Researcher: The target is the Immunity protein 30 domain-containing protein from Pseudomonas.

Target sequence: MKSDALTDTLLKLENAFNDSGEGAVRRIDACIAEVAQLADPASIGPLLSLLDDEAEYDVVMYSLIHAAEHFADPVYVPALLAALPGLLEHSPRWAQVLFTRVLNSEPARLEMVRALREAAAAVKAAALELANSINQQSPEFLAKTMVILVAAQPAA

Starting binder sequence: DRDDFFDEDDFFDEELYEDDEEIDEVLDFQIDQLEDQLDFIKENGDELLERNPNIEYKYYYFVDILEDLKGKRRAVRRRIRRQR

Predicted complex (target, then binder):
């Protein structure tokens, strides 16, 4: 009964993404705001699943990101980590944006380190892939990626 | 303005690990990764410098961190040997 509001609001958002035309950005942003107003952490995964490397409007992608990042780090970061394997498969550019934004926030980065130690193997592998990709593109990030590399090592 | 990225990037926090054997393994891994990354920067320096003019300062900053980590590894290995 109470989870129906999130389901209904997410359906409206998905429909808004399919309604390309005049005012599409405004309608999508309004739907994202409705999801955010529910303040339900279960929205994080669905919001991130709508990211699309081929999206026509980057501003809408950042609206999705900001809505997800509105939650506190101990809520947001584990949800992001759980989403990473799927994001790498479907939207690798946005996965790297999200990951880099966490690396650039010390509190979020520390929460990611903590969560990665106990994460599933697929999540650790996704984090390693992203951190290694960042090291090859922006080697000056090594201090921020090194703690991720250590935390994501497979258990011996 | 550029110094805020040198602020205490902590490669190593001993409190995260349970014993000296684990600390040694982490320090080994970090030293190996840092050495590999420094070699990468050196081999690609001209190209990287055009994209990021601060790469030279970051290179020498990482060299200093590498020497610090090596010092920590020596200290941990001395502790391990004394605990027999």
């Amino acid at each position: 009964m109470k989870s129906d509001a999130l389901t209904d609001t997410l359906l409206k958002l998905e429909n808004a993404f399919n309604d390309s035309g005049e005012g599409a950005v405004r309608r999508i942003d309004a739907c994202i705001a409705e999801v955010a107003q529910l303040a339900d952490p279960a929205s994080i995964g669905p919001l991130l699943s709508l990211l699309d490397d081929e999206a026509e409007y980057d501003v809408v992608m950042y609206s999705l990101i900001h809505a997800a990042e509105h939650f506190a780090d101990p809520v947001y970061v584990p949800a992001l980590l759980a989403a990473l394997p799927g994001l790498l498969e479907h939207s690798p550019r946005w996965a790297q944006v999200l990951f880099t934004r966490v690396l650039n926030s010390e509190p979020a980065r520390l929460e990611m380190v903590r969560a990665l130690r106990e994460a599933a193997a697929a999540v650790k592998a996704a984090a390693l892939e992203l951190a290694n990709s960042i090291n090859q593109q922006s080697p000056e990030f090594l201090a921020k990626t090194m703690v991720i590399l250590v935390a994501a090592q497979p258990a011996a | 303005d550029r110094d805020d990225f040198f602020d205490e990037d902590d490669f190593f926090d001993e409190e995260l690990y349970e014993d000296d054997e684990e600390i040694d393994e982490v320090l080994d891994f970090q030293i190996d990764q840092l050495e590999d990354q420094l070699d990468f920067i050196k081999e690609n320096g001209d190209e990287l410098l055009e994209r990021n003019p601060n790469i030279e300062y970051k290179y020498y900053y990482f060299v200093d961190i590498l020497e610090d980590l090596k010092g920590k590894r020596r200290a941990v290995r001395r502790r391990i040997r004394r605990q027999r």

Modeller: All structures and binding outcomes here are computed rather than measured.

Researcher: Is replacing D with H at binder position 9 likely to harm binding?

Modeller: No, it is likely neutral. Removing this negative charge from the binder's first helix leaves it, like the starting design, without a reliable placement on the target. The starting sequence stays.

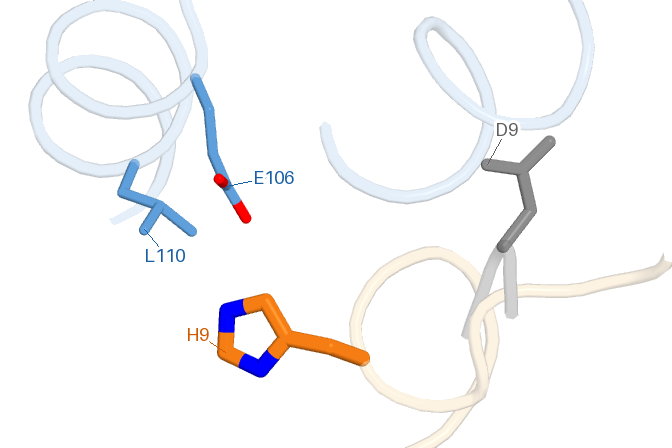
D to H at position 9 near target E106 and L110, with the old binder overlaid on the new pose, the old side chain gray, the new orange and target residues blue. The close-ups each come from a single predicted structure, whose polar contacts are dashed; a bond that most other predictions lack is treated as absent in the text.

Researcher: What does F to M at position 11 do?

Modeller: It strengthens predicted binding. The binder now finds a defined position, with M11 in its first helix resting against target L142, A143 and M146. Flexible methionine may fit this hydrophobic patch more easily than a rigid ring. This becomes the best design so far.

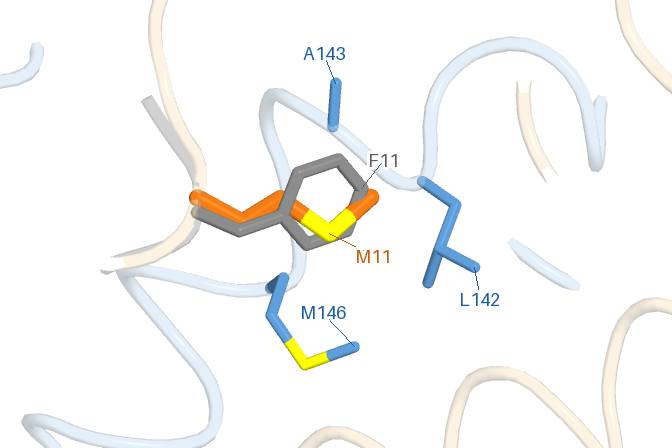
F to M at position 11, with target L142, A143 and M146.

Researcher: What is the impact of F to Y at position 5 with Y to E at position 17?

Modeller: Predicted binding strength falls sharply, and the placement becomes uncertain. Both are binder loop positions: F5 has no consistent target contact, and Y17 only grazes target V150. A charge beside that valine may be unfavorable, but the effects cannot be separated. Neither replacement is kept.

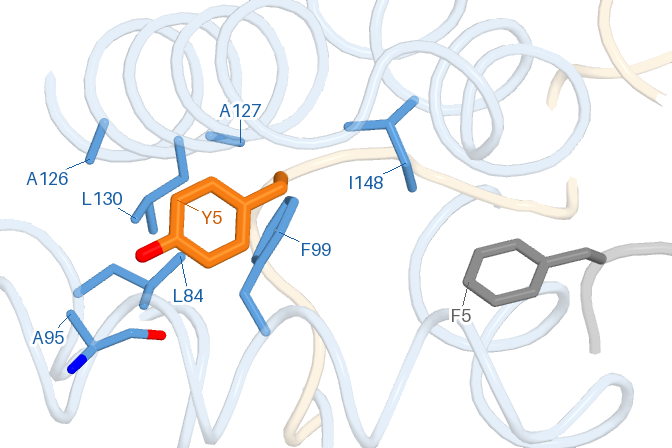
F to Y at position 5, overlaid on the earlier pose, with target residues including L84, A95 and F99.

Researcher: Is D to L at position 10 with Q to A at position 30 likely to be harmful?

Modeller: No, it is likely beneficial. Binder D10 has no lasting contact, whereas L10 nestles against target L110 and V147 and forms a backbone hydrogen bond with target R117. In the binder's second helix, A30 only brushes target M146 and V150, which Q30 lies against. The pose moves, bringing binder F6 onto target M146 and V147 and binder D3 onto target K144, while M11 leaves its earlier patch. Leucine plausibly suits this nonpolar surface better than aspartate, though the gain belongs to the pair. Both are carried forward.

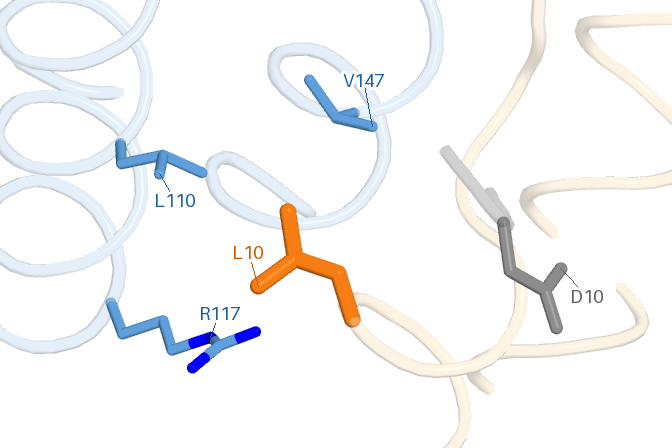
D to L at position 10, with the old binder overlaid on the new pose, near target L110, R117 and V147.

Researcher: What do F to E at position 12 and Q to H at position 37 do?

Modeller: They weaken predicted binding. Binder E12 gives up the phenylalanine's contact with target V150. Binder H37 still meets target N135 and L142 but lacks the glutamine's hydrogen bond to target N132. Binder L10 also loses target L110 and R117. Either replacement could be responsible, and both are dropped.

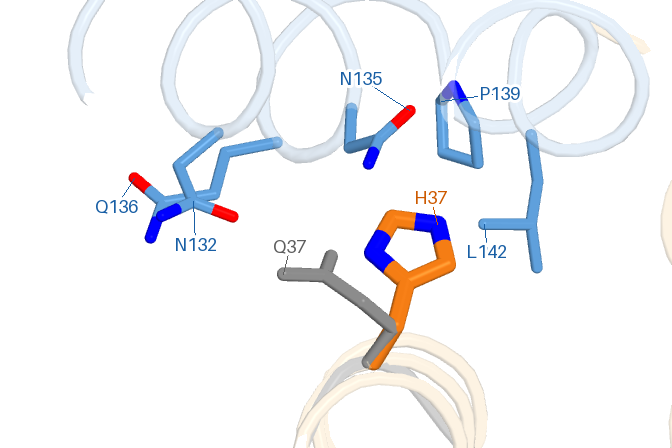
Q to H at position 37, with target N132, N135, Q136, P139 and L142.

Researcher: How do F to I at position 29 and D to E at position 32 affect binding strength?

Modeller: It is predicted to drop steeply, with no dependable pose. Binder F29 lies against target Q153 and P154, while D32, in the same helix, has no regular partner. Losing the broad ring is the likelier cause, though that is an inference. The best design so far stands.

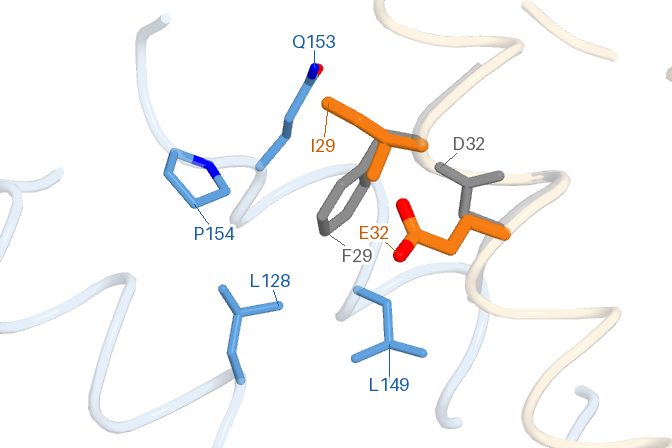
F to I at position 29 and D to E at position 32, overlaid on the earlier pose, with target L128, L149, Q153 and P154.

Researcher: Is F to I at position 6 with V to Q at position 26 likely to hurt?

Modeller: Yes, it is likely harmful, and the binder no longer settles clearly. Its loop residue F6 covers target M146 and V147, and its second-helix V26 lightly touches target V150 and Q153. Isoleucine may cover less than the ring, or polar glutamine may sit poorly beside the target's valine. Neither is kept.

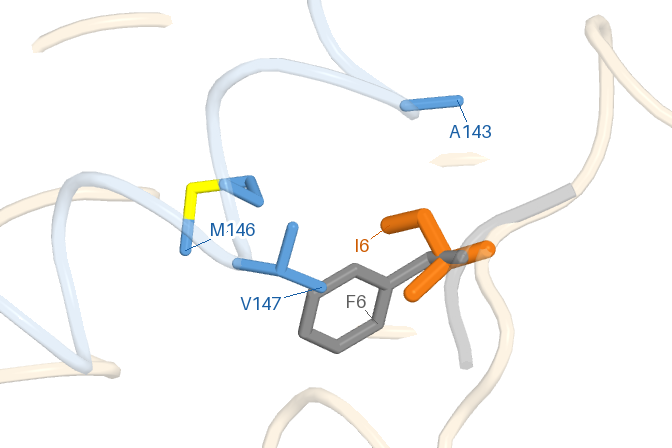
F to I at position 6, with target A143, M146 and V147.

Researcher: What do V to H at position 26 and F to E at position 29 do?

Modeller: They greatly weaken predicted binding, leaving the pose unresolved. Neighboring hydrophobic side chains on one binder helix turn polar, which probably suits the surface around target V150 and P154 poorly. The variant is set aside.

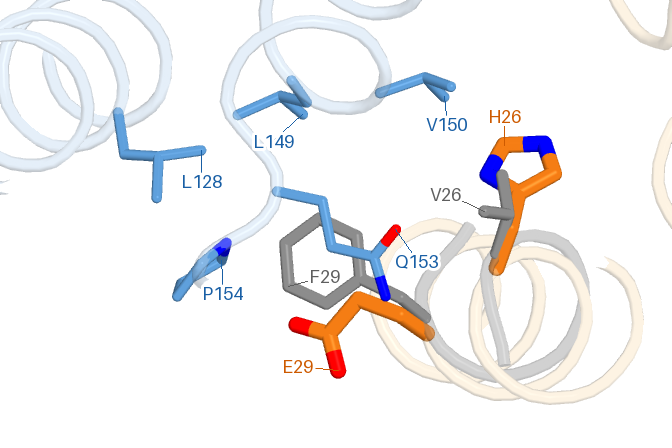
V to H at position 26 and F to E at position 29, overlaid on the earlier pose, with target L149, V150, Q153 and P154.

Researcher: What is the impact of F to D at position 6 with Q to I at position 33?

Modeller: Predicted binding strength decreases sharply, and no trustworthy placement emerges. Binder Q33 only skims target N132 and L149, whereas F6 covers target M146 and V147. Putting a charge against those nonpolar residues could be costly, but this pair cannot establish that. The variant is dropped.

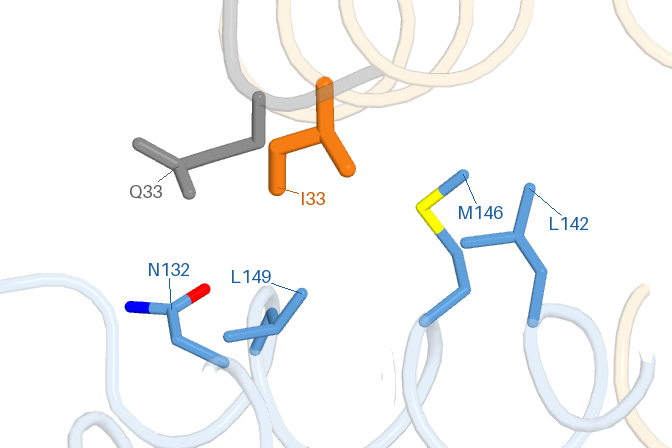
Q to I at position 33, with target N132, L142, M146 and L149.

Researcher: Is Q to I at position 33 with K to E at position 42 likely to be harmful?

Modeller: No, it is likely very beneficial. Binder I33 sits against target M146 and L149, turning a glancing polar contact into a hydrophobic one. Position 42, further along the second helix, has no stable contact with either residue. Binder F6 trades target V147 for L142 and A143, and L10 gains target V113, although F29 loses target P154 and Q37 its hydrogen bond to target N132.

Isoleucine is the more obvious explanation, but the charge reversal may contribute. The result also points to aspartate at position 6 as the previous variant's problem. This is now the best design so far.

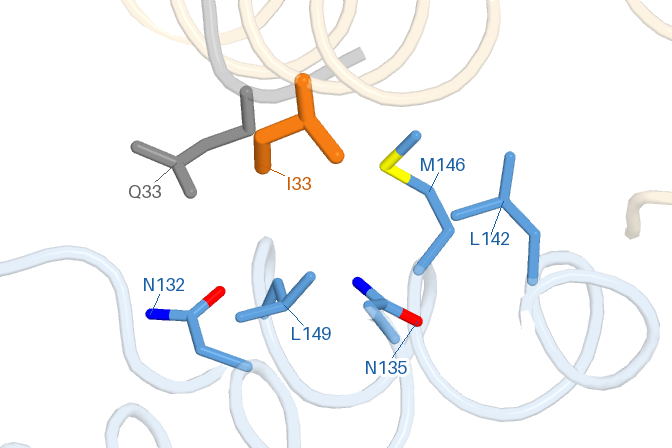
Q to I at position 33, with target N132, N135, L142, M146 and L149.

Researcher: What does A to S at position 30 do?

Modeller: It weakens predicted binding considerably. Binder A30 just reaches target M146 and V150, while S30 presses against M146. The pose shifts, binder D3 loses its salt bridge to target R109 and its contact with K144, and F6 leaves target L142. Serine favors helices less than alanine or the original glutamine, and its hydroxyl may fit poorly here. Alanine stays.

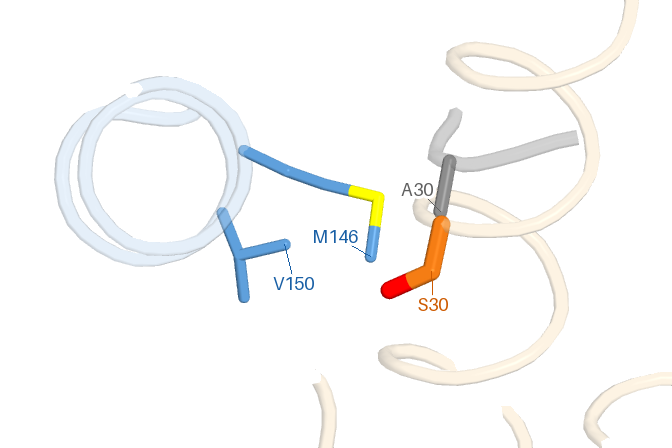
A to S at position 30, with target M146 and V150.

Researcher: How does R to E at position 2 with A to S at position 30 affect binding strength?

Modeller: The prediction is a large decrease. Binder loop position 2 has no persistent contact with either charge. S30 again meets target M146, and although binder M11 gains target A143, D3 loses target R109 and K144. Serine alone already gives a large loss, so this says little about position 2. Neither is kept.

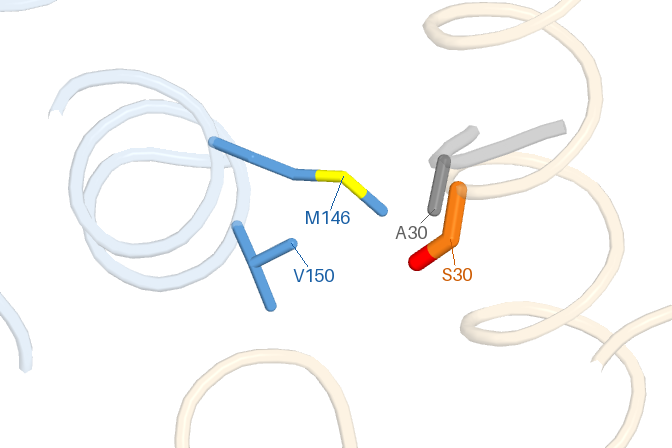
A to S at position 30, with target M146 and V150.

Researcher: Is F to Y at position 6 with L to S at position 48 likely to be harmful?

Modeller: Yes, it is likely very harmful, with no convincing pose. Binder F6 rests on target L142, A143 and M146, and L48, in the second helix, on target P139. Both replacements bring a hydroxyl to a nonpolar contact, and serine also removes bulk, so either could explain it. The best design so far is unchanged.

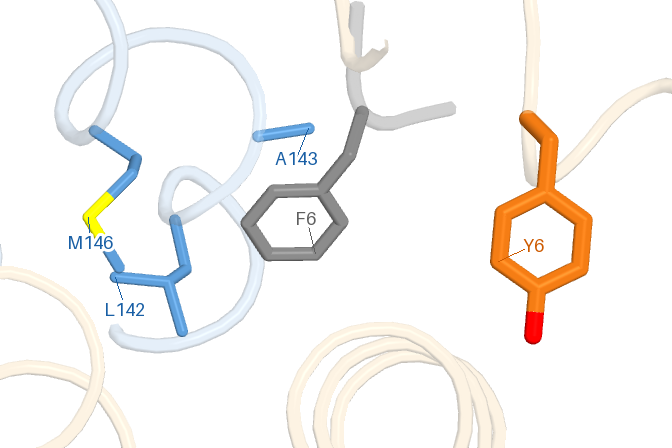
F to Y at position 6, overlaid on the earlier pose, with target L142, A143 and M146.

Researcher: What do V to A at position 26 and A to S at position 30 do?

Modeller: They weaken predicted binding. Binder A26 scarcely reaches target V150, which valine contacts firmly, and S30 leans on target M146. In the shifted pose, binder M11 gains target L142 and A143 and binder L16 forms a backbone hydrogen bond with target R117, but D3 loses target R109 and K144. The new contacts apparently do not compensate, and the pair is dropped.

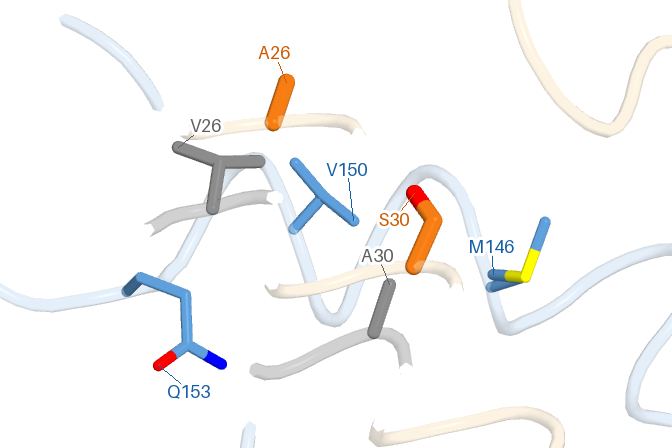
V to A at position 26 and A to S at position 30, with target M146, V150 and Q153.

Researcher: What is the impact of K to I at position 58?

Modeller: Predicted binding strength decreases greatly. K58, in the binder's third helix, lies along target E140 and hydrogen bonds to its backbone. Isoleucine keeps the contact, but its side chain cannot donate that bond. Binder F62 gains target A143, while D3 loses target R109 and K144 and F6 loses target L142. This suggests that the lysine helps hold the whole binder in position, and it stays.

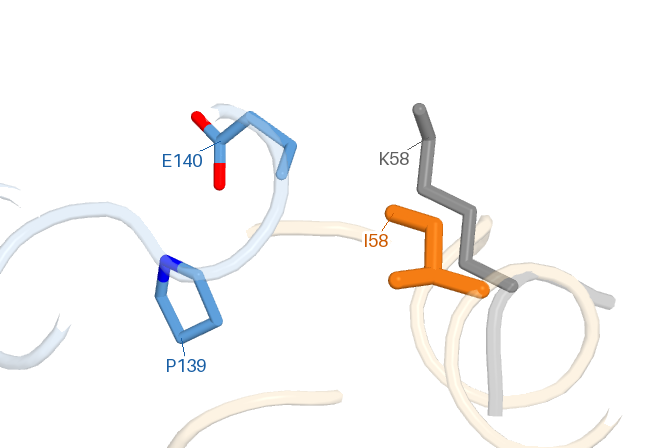
K to I at position 58, with target P139 and E140.

Researcher: Is V to A at position 26 on its own likely to be harmful?

Modeller: Yes, it is likely very harmful. The shorter side chain hardly reaches target V150, and the pose moves. Binder M11 gains target L142 and A143, and L16 gains target V113, but D3 again loses target R109 and K144. Valine's bulk probably helps seat the helix, so it stays. The contacts do not explain why this replacement and S30 each cost more alone than together.

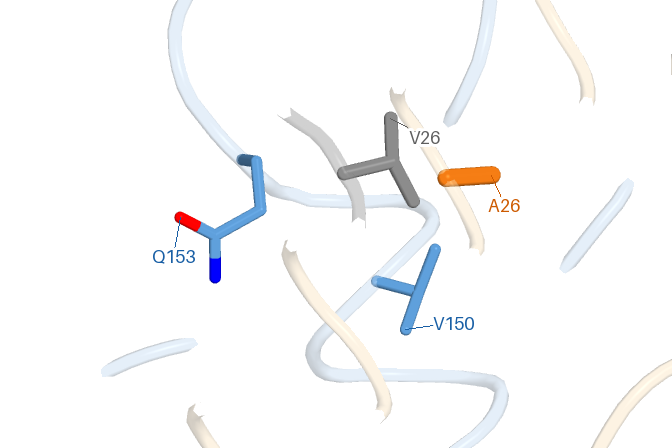
V to A at position 26, with target V150 and Q153.

Researcher: Which design is best overall?

Modeller: The one carrying D to L at position 10, F to M at 11, Q to A at 30, Q to I at 33 and K to E at 42. Its modelled interface is confident, and its predicted binding is far better than the start's.

Final sequence: DRDDFFDEDLMFDEELYEDDEEIDEVLDFAIDILEDQLDFIEENGDELLERNPNIEYKYYYFVDILEDLKGKRRAVRRRIRRQR

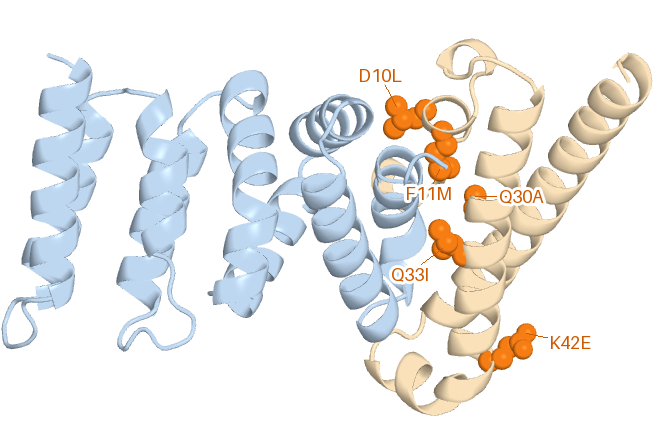
The whole final complex, with the target pale blue, the binder pale orange and side chains that differ from the start as orange spheres.

Researcher: What does this target want from a binder?

Modeller: The predictions favor hydrophobic coverage of the target's helical surface from L142 to V150. Binder F6 covers L142, A143 and M146, M11 covers M146, V147 and V150, and L10 extends the patch to L110 and V113. From the second helix, V26 meets V150, F29 and I33 meet L149, and a small alanine suits position 30. Binder F40, I41 and L48 gather around target P139.

Around that core they favor specific polar partners: binder K58 bonding to the backbone of target E140, Q37 and R51 to the backbones of target N135 and Q137, and D3 pairing with target R109.

They disfavor alanine at binder position 26, serine at 30 and isoleucine at 58, each costly on its own. Replacing the phenylalanine at 6 or 29, or making 26 polar, also looks unfavorable, though that evidence comes only from paired replacements.